Mutating a minibinder against a bacterial glutaminase

The target is a bacterial glutaminase, or possibly one domain of it: MKCGVLALQGCINPHLRLLSAIGVNAIKVRDINELKQCDRLIIPGGESTTMLTLLKKVSLFEALREFCLTKPVWGICAGAILLAKEVRNPSQESLAVMNIAATRNYYGCQLDSFKALVTLKEPELQTKVSFIRAPALKPLSAEVRTLASHNGLGVHYREGNLMASAFHIELGDETALHRYFMSI

The starting design is a 67-residue minibinder: GIRDLFSDNDIDDARFWVKHVLKDIPNPTPAQIRAKARGFLENNMPGSDITLDDMVELFRELVEELQ

Backbone model:
Amino acid sequence: MKCGVLALQGCINPHLRLLSAIGVNAIKVRDINELKQCDRLIIPGGESTTMLTLLKKVSLFEALREFCLTKPVWGICAGAILLAKEVRNPSQESLAVMNIAATRNYYGCQLDSFKALVTLKEPELQTKVSFIRAPALKPLSAEVRTLASHNGLGVHYREGNLMASAFHIELGDETALHRYFMSI
Amino acid sequence: GIRDLFSDNDIDDARFWVKHVLKDIPNPTPAQIRAKARGFLENNMPGSDITLDDMVELFRELVEELQ
Repeated sequence: MKCGVLALQGCINPHLRLLSAIGVNAIKVRDINELKQCDRLIIPGGESTTMLTLLKKVSLFEALREFCLTKPVWGICAGAILLAKEVRNPSQESLAVMNIAATRNYYGCQLDSFKALVTLKEPELQTKVSFIRAPALKPLSAEVRTLASHNGLGVHYREGNLMASAFHIELGDETALHRYFMSI
Repeated sequence: GIRDLFSDNDIDDARFWVKHVLKDIPNPTPAQIRAKARGFLENNMPGSDITLDDMVELFRELVEELQ
């Protein structure tokens, strides 16, 4: 069984690069046969509305929702929006599997992207990450653990086998979080 | 050619995207190609040194390939 990266749209190849650096040869997932080969999945950042449309065009939406119920899944930025039970500003359909609320377009037009140091709790690590038109994420259940914060707002969460990040860590060379994901 | 500026993985992703996103726009105009190329560059290749003009050229080749 393999680690997959959903490869319909978005920032796919940096995840493949970092996984390869830790000895994991992940596969791109574009259909149900490829999804069935995986025991975990990364949903990259990109444009959540476009990913949603493509998931439906390739008939992968329901299979992916079902996958998320039992397998480790990590959503980054737009991928976190797709995992969220509630999506706001504007409202949007999602896989709705993780007890977080995602507010789209939180940072507005004046500051589309920035880098910041964040302190991760699992693994314990301080690292620079990129926020690129990032959503605001908010826990909806006590089962959701906040694993990183920035300026008093949670930016990285875990609930059971599900992990969600508002930021991109994959644009640099830090592999510790990918290694952590592989251990879930 | 233009493909020498891109990794094989980026070309593979671009081909998939052109096949499934631009096929809904028959005979896309230069402006439509440029808009979609900009979106791809920003979302799929953040922080890349690839220029928009180079991405547009790749997209034009891929659209022609799919005919």

All structures and outcomes here are computed, and none comes from an experiment.

On the binder's first helix, Asp12 and Asp13 form salt bridges with the target's Lys28 and Arg30, while Phe16 rests against its Leu8 and Arg30. On the second helix, Asn43 and Asn44 hydrogen-bond to the backbone of the target's Cys11 and Gly10, respectively. Each variant is made from the best design so far and compared with it.

The binder's Trp17 lies against the target's Gln9, His20 makes a backbone hydrogen bond with target Lys57, and Gly39 has no steady partner. Are W17F, H20L and G39N together harmful or helpful to the complex?

Prediction: Very helpful, and all three are carried forward. Phe17 only grazes Gln9, Leu20 meets the target's Leu54, and Asn39 hydrogen-bonds to its Glu47. New nonpolar and polar contacts may both contribute, but the credit cannot be divided.

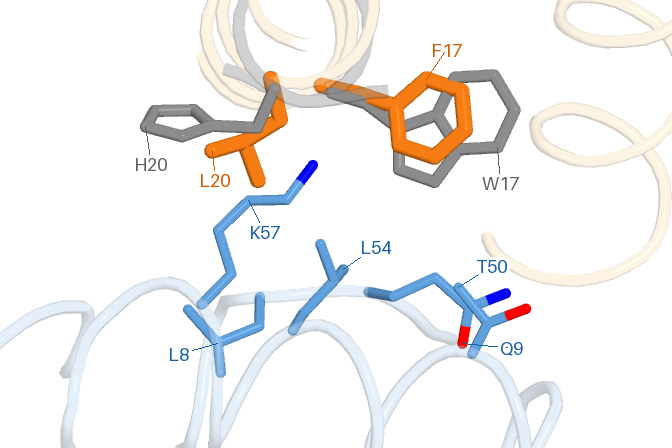
H20L and W17F near the target's Gln9, Leu54 and Lys57, with old side chains gray, new ones orange and target residues blue. Dashes in these pictures mark polar contacts in a single prediction; the discussion ignores those that don't recur across predictions.

The binder's Phe16 rests against the target's Leu8 and Arg30. Does F16R strengthen or weaken the complex?

Prediction: It weakens it greatly, and the binder can no longer be placed reliably. Arginine probably sacrifices the ring's nonpolar contact while bringing a positive charge close to Arg30. Phe16 stays.

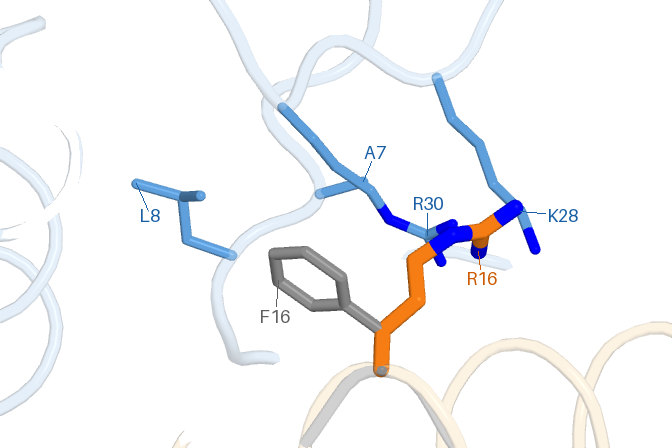
F16R laid onto the earlier pose, near the target's Leu8, Lys28 and Arg30.

Asp24, in a binder loop, forms a salt bridge with the target's Lys57. With D24E, is binding increased, decreased or unchanged?

Prediction: Essentially unchanged. Glu24 makes the same bridge, the flexible lysine presumably accommodating either length of acid. Asp24 is retained.

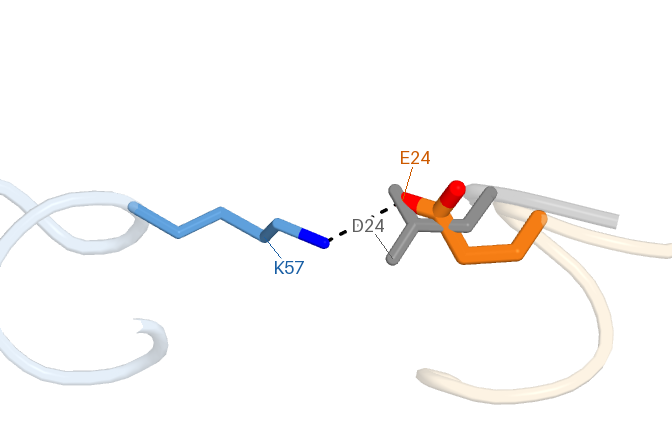
D24E beside the target's Lys57.

Val21, on the binder's first helix, has no steady contact with the target. How does V21T affect the thermodynamic favourability of binding?

Prediction: It goes up, and Thr21 is kept. Threonine only brushes the target's Leu54, but the binder's Phe17 now lies against target Gln9 and Leu54, and Leu20 gains a backbone hydrogen bond with Lys57. The benefit may be indirect, through better seating of the helix.

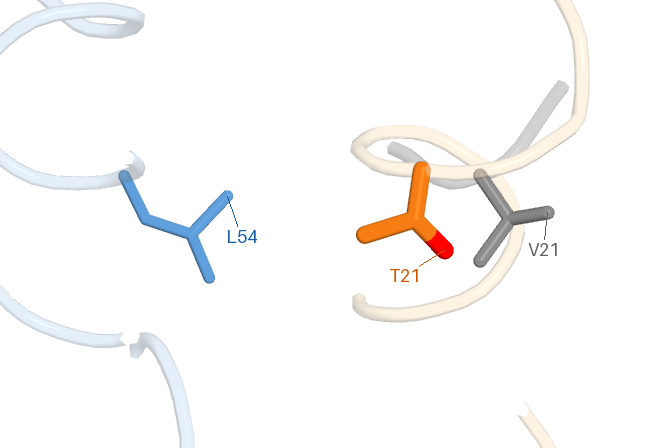
V21T beside the target's Leu54.

The binder's Asp13 pairs with the target's Lys28 and Arg30 and hydrogen-bonds to its Asn13. Binder Leu20 touches target Leu54 and Val58, with a backbone bond to Lys57. Do D13Y and L20I improve binding?

Prediction: No, they are a large regression, with no dependable binding arrangement, and are discarded. Tyrosine may crowd the polar cluster, and isoleucine, branched near the backbone, may suit the helix less well. Either could be responsible.

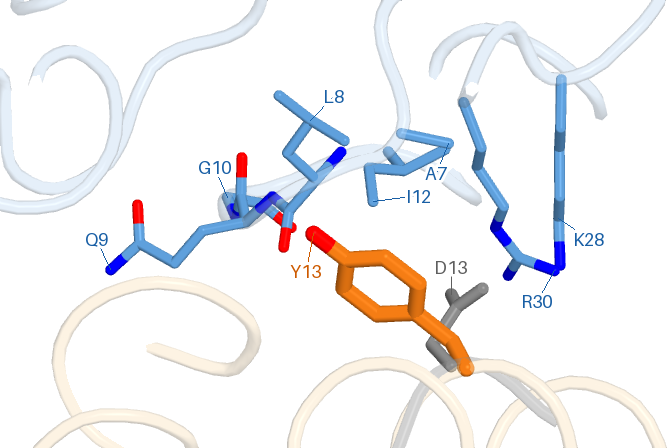
D13Y laid onto the earlier pose, near the target's Leu8, Lys28 and Arg30.

The binder's Glu42 just reaches the target's Arg133, and Asn44 sits against target Gly10, hydrogen-bonding to its backbone. Does the E42W, N44L variant gain or lose affinity?

Prediction: It loses affinity and is dropped. Trp42 contacts the target's Gly10, Cys11, Gly45 and Gly46 and hydrogen-bonds to Glu47, while Leu44 only skims target Pro14. The binder shifts, gaining some contacts elsewhere but losing Asp12's salt bridges and Asp13's bond to target Asn13. The new contacts apparently fail to repay those lost.

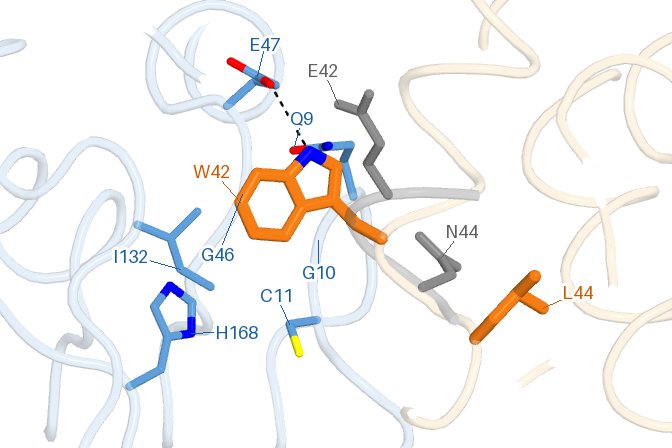
E42W and N44L, with the old binder laid onto the new pose, near the target's Gly10, Cys11 and Glu47.

Pro46, in a binder loop, lies against the target's Cys11 and Leu171. Is P46M harmful or helpful to the complex?

Prediction: Neither; it is roughly neutral, and proline remains. Met46 keeps both partners and also reaches target His168. The patch seems to accept a longer nonpolar side chain, though methionine's flexibility may offset the added contact.

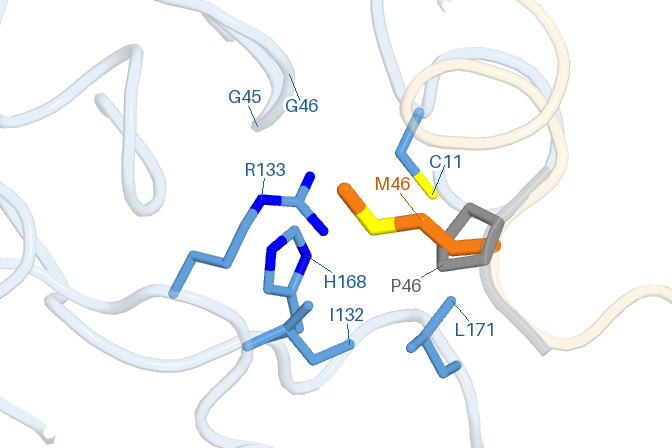
P46M near the target's Cys11, His168 and Leu171.

The binder's Asp10 hydrogen-bonds to the target's Asn13, and Asn44 to the backbone of target Gly10. Do D10R and N44H strengthen or weaken the complex?

Prediction: They weaken it severely, leaving the binder's placement uncertain, and are rejected. Arginine reverses a charge on the face that meets the target's Lys28 and Arg30, and histidine may be too bulky beside Gly10. Their effects cannot be separated.

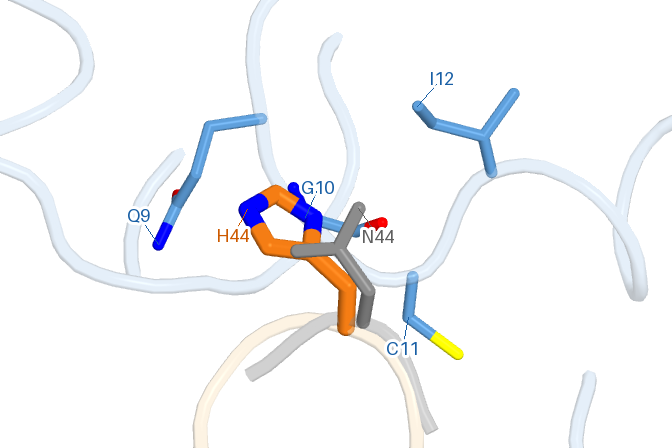
N44H laid onto the earlier pose, near the target's Gly10 and Cys11.

The binder's Asp13 engages the target's Asn13, Lys28 and Arg30, while Asn44 holds target Gly10. With D13N and N44S, is binding increased, decreased or unchanged?

Prediction: About unchanged, so neither is adopted. The new asparagine hydrogen-bonds to the same partners, and Ser44 preserves the Gly10 contacts, although binder Asn43 loses its backbone bond with target Cys11. Compact hydrogen-bonding groups appear adequate here, even without a charge at position 13.

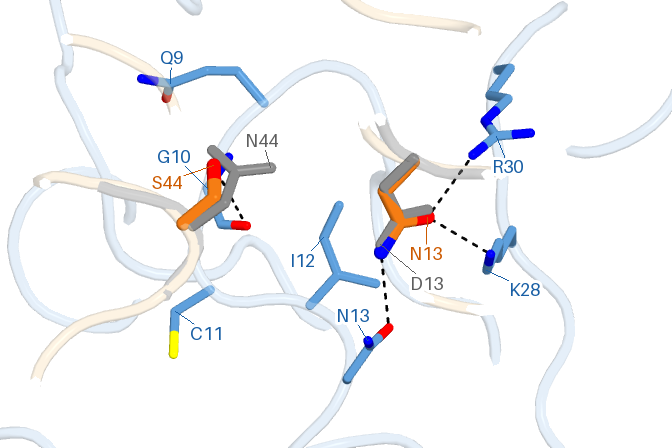
D13N and N44S near the target's Gly10, Asn13, Lys28 and Arg30.

The binder's Phe16 touches the target's Leu8 and Arg30, and Asn39 now hydrogen-bonds to its Gln9, Glu47 and Thr50. How do F16M and N39Q affect the favourability of binding?

Prediction: It goes down, and both are set aside. Met16 keeps Arg30 but loses Leu8, and Gln39 keeps Glu47 and Thr50 but loses Gln9. Binder Leu20 also leaves target Val58, and Asn43 loses its hydrogen bond to target Arg133. Similar chemistry in a different shape seems to fit less well, at one site or both.

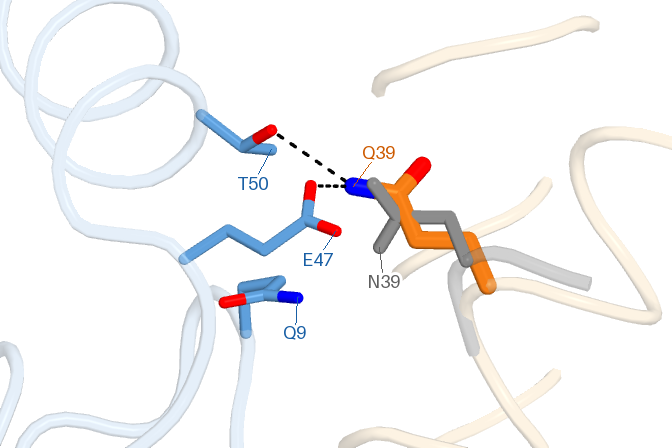
N39Q near the target's Gln9, Glu47 and Thr50.

The binder's Asn39 bonds to the target's Gln9, Glu47 and Thr50, and Pro46 meets its Cys11 and Leu171. Do N39R and P46Q improve binding?

Prediction: No, they are a large regression and are not kept. Arg39 forms a salt bridge with Glu47 and retains Thr50 but loses Gln9. Gln46 adds target Ile132 to proline's partners, while binder Phe17 loses target Leu54. A polar amide among nonpolar residues may be costly, as may the long arginine, though the contacts alone do not explain so large a fall.

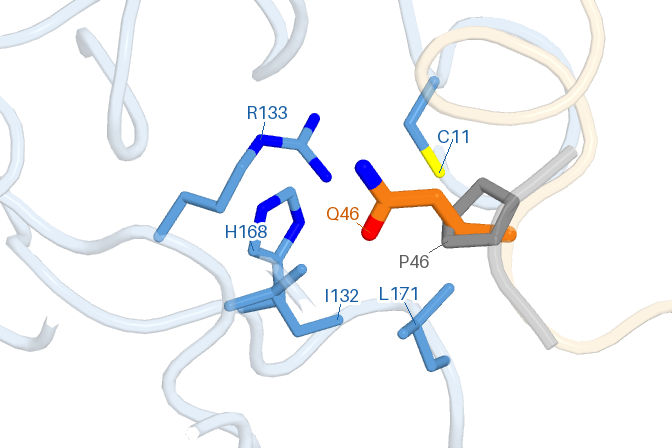
P46Q near the target's Cys11, Ile132 and Leu171.

The binder's Asp13 joins the target's Asn13, Lys28 and Arg30, and Phe17 lies against its Gln9 and Leu54. Does the D13S, F17H variant gain or lose affinity?

Prediction: It loses a great deal, yields no trustworthy complex and is discarded. Serine may be too short to span the partners that aspartate and asparagine reach, and histidine may be too polar for Leu54.

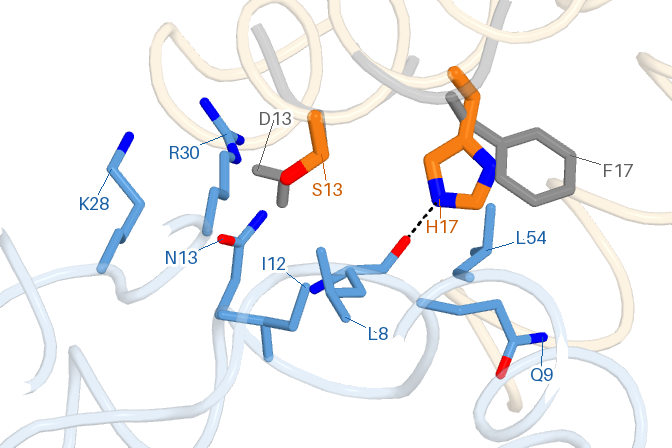
F17H and D13S near the target's Gln9, Lys28, Arg30 and Leu54.

The binder's Phe16, Phe17 and Leu20 together cover the target's Leu8, Gln9, Arg30, Leu54 and Val58. Are F16D, F17W and L20E harmful or helpful to the complex?

Prediction: Very harmful, with no convincing placement of the binder, so none is kept. Acids facing leucine and valine would shed water with little in return. That seems a likelier cause than Trp17, which the starting design accommodated, but no mutation is isolated.

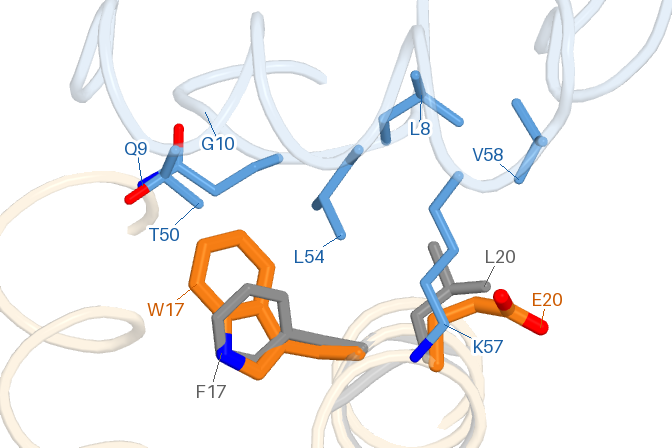
F17W and L20E laid onto the earlier pose, near the target's Gln9, Leu54 and Val58.

The binder's Leu20 touches the target's Leu54 and Val58 and makes a backbone bond with Lys57, while Pro46 meets target Cys11 and Leu171. Do L20M and P46I strengthen or weaken the complex?

Prediction: They strengthen it, and both are carried forward. Met20 retains Leu54 and the Lys57 bond but gives up Val58. Ile46 adds target Ile132, as glutamine did, but with a wholly nonpolar side chain. That may suit the patch better, although Met20 could also account for the gain.

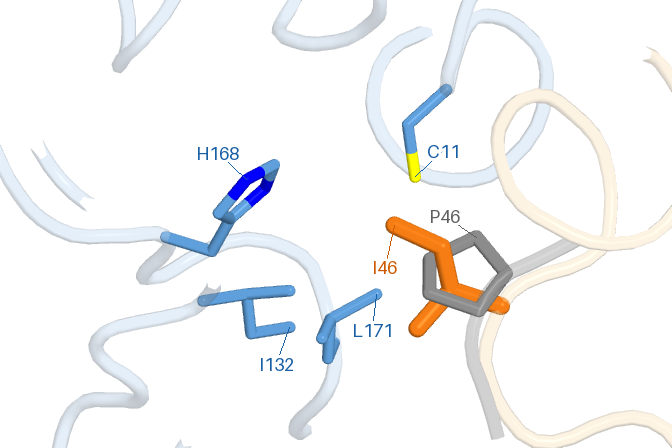
P46I near the target's Cys11, Ile132 and Leu171.

The binder's Asp24 still forms its salt bridge with the target's Lys57. With D24H, is binding increased, decreased or unchanged?

Prediction: Roughly unchanged, and Asp24 stays. His24 hardly reaches Lys57. Since glutamate was also neutral, this bridge probably contributes little, perhaps because water screens it.

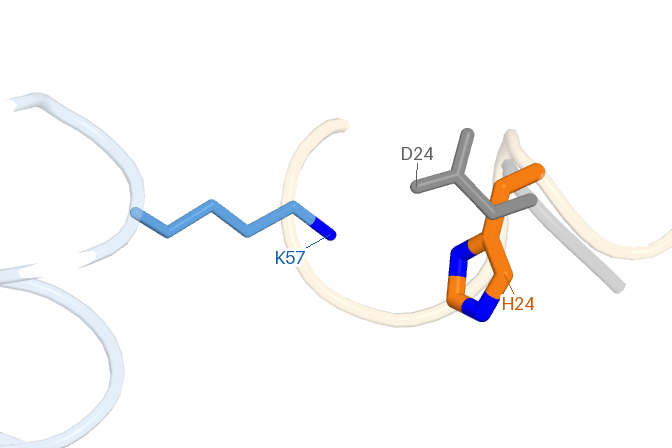
D24H beside the target's Lys57.

The binder's Asp10 bonds to the target's Asn13, Phe16 rests against its Leu8 and Arg30, and Met20 meets its Leu54 and Lys57. How do D10W, F16W and M20G affect the favourability of binding?

Prediction: It goes down sharply, and all are rejected. Trp10 touches Asn13 without the hydrogen bond, Trp16 extends to target Leu54 and Val58, and Gly20 keeps only the backbone bond with Lys57. The larger ring evidently cannot rescue this combination, and glycine may also loosen the helix.

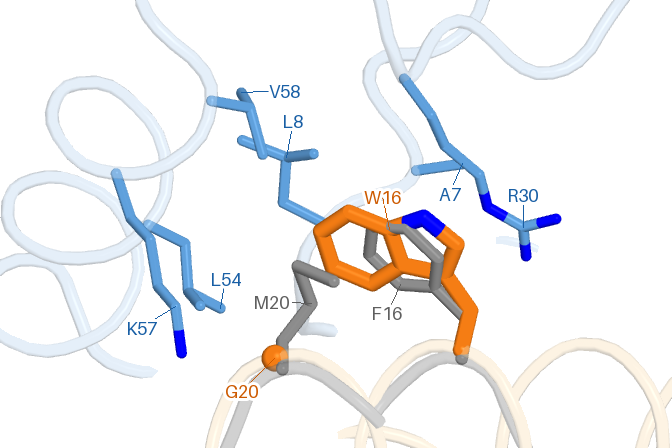
F16W and M20G near the target's Leu8, Arg30, Leu54 and Val58.

The best design overall carries W17F, H20M, V21T, G39N and P46I. It is predicted to bind far better than the start, with a confidently modelled interface: GIRDLFSDNDIDDARFFVKMTLKDIPNPTPAQIRAKARNFLENNMIGSDITLDDMVELFRELVEELQ

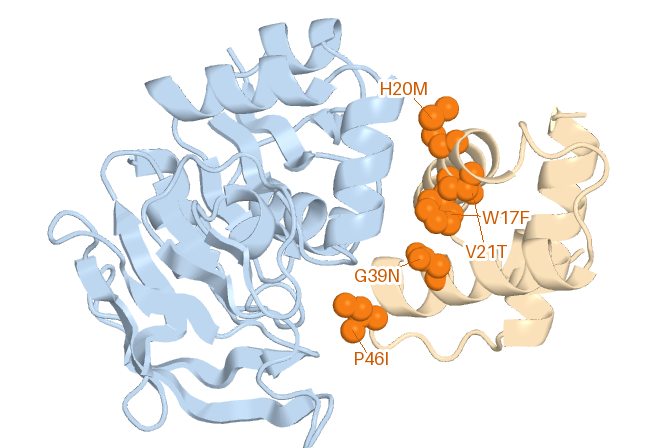
The final complex, with the target pale blue, the binder pale orange and side chains that differ from the start as orange spheres.

The predictions favor a nonpolar face on the binder's first helix: phenylalanine at 16 against the target's Leu8 and Arg30, phenylalanine at 17 against its Gln9, Thr50 and Leu54, and methionine or leucine at 20 against Leu54. Threonine at 21 seems to help seat this face. At binder position 46, isoleucine suits the target's Cys11, Ile132 and Leu171, though its gain came together with Met20.

Among the polar contacts, the predictions favor keeping binder Asp10, Asp12 and Asp13 opposite the target's Asn13, Lys28 and Arg30, Asn39 by its Gln9 and Glu47, and Asn43 against its Cys11 backbone. Position 44 seems to need a small hydrogen-bonding side chain for target Gly10, whereas position 24 is tolerant.

They argue against charges on the nonpolar face, bulky residues at binder positions 10, 13, 42 and 44, and longer side chains at 39. Only arginine at 16 was unfavourable on its own, so the other cautions rest on combined mutations.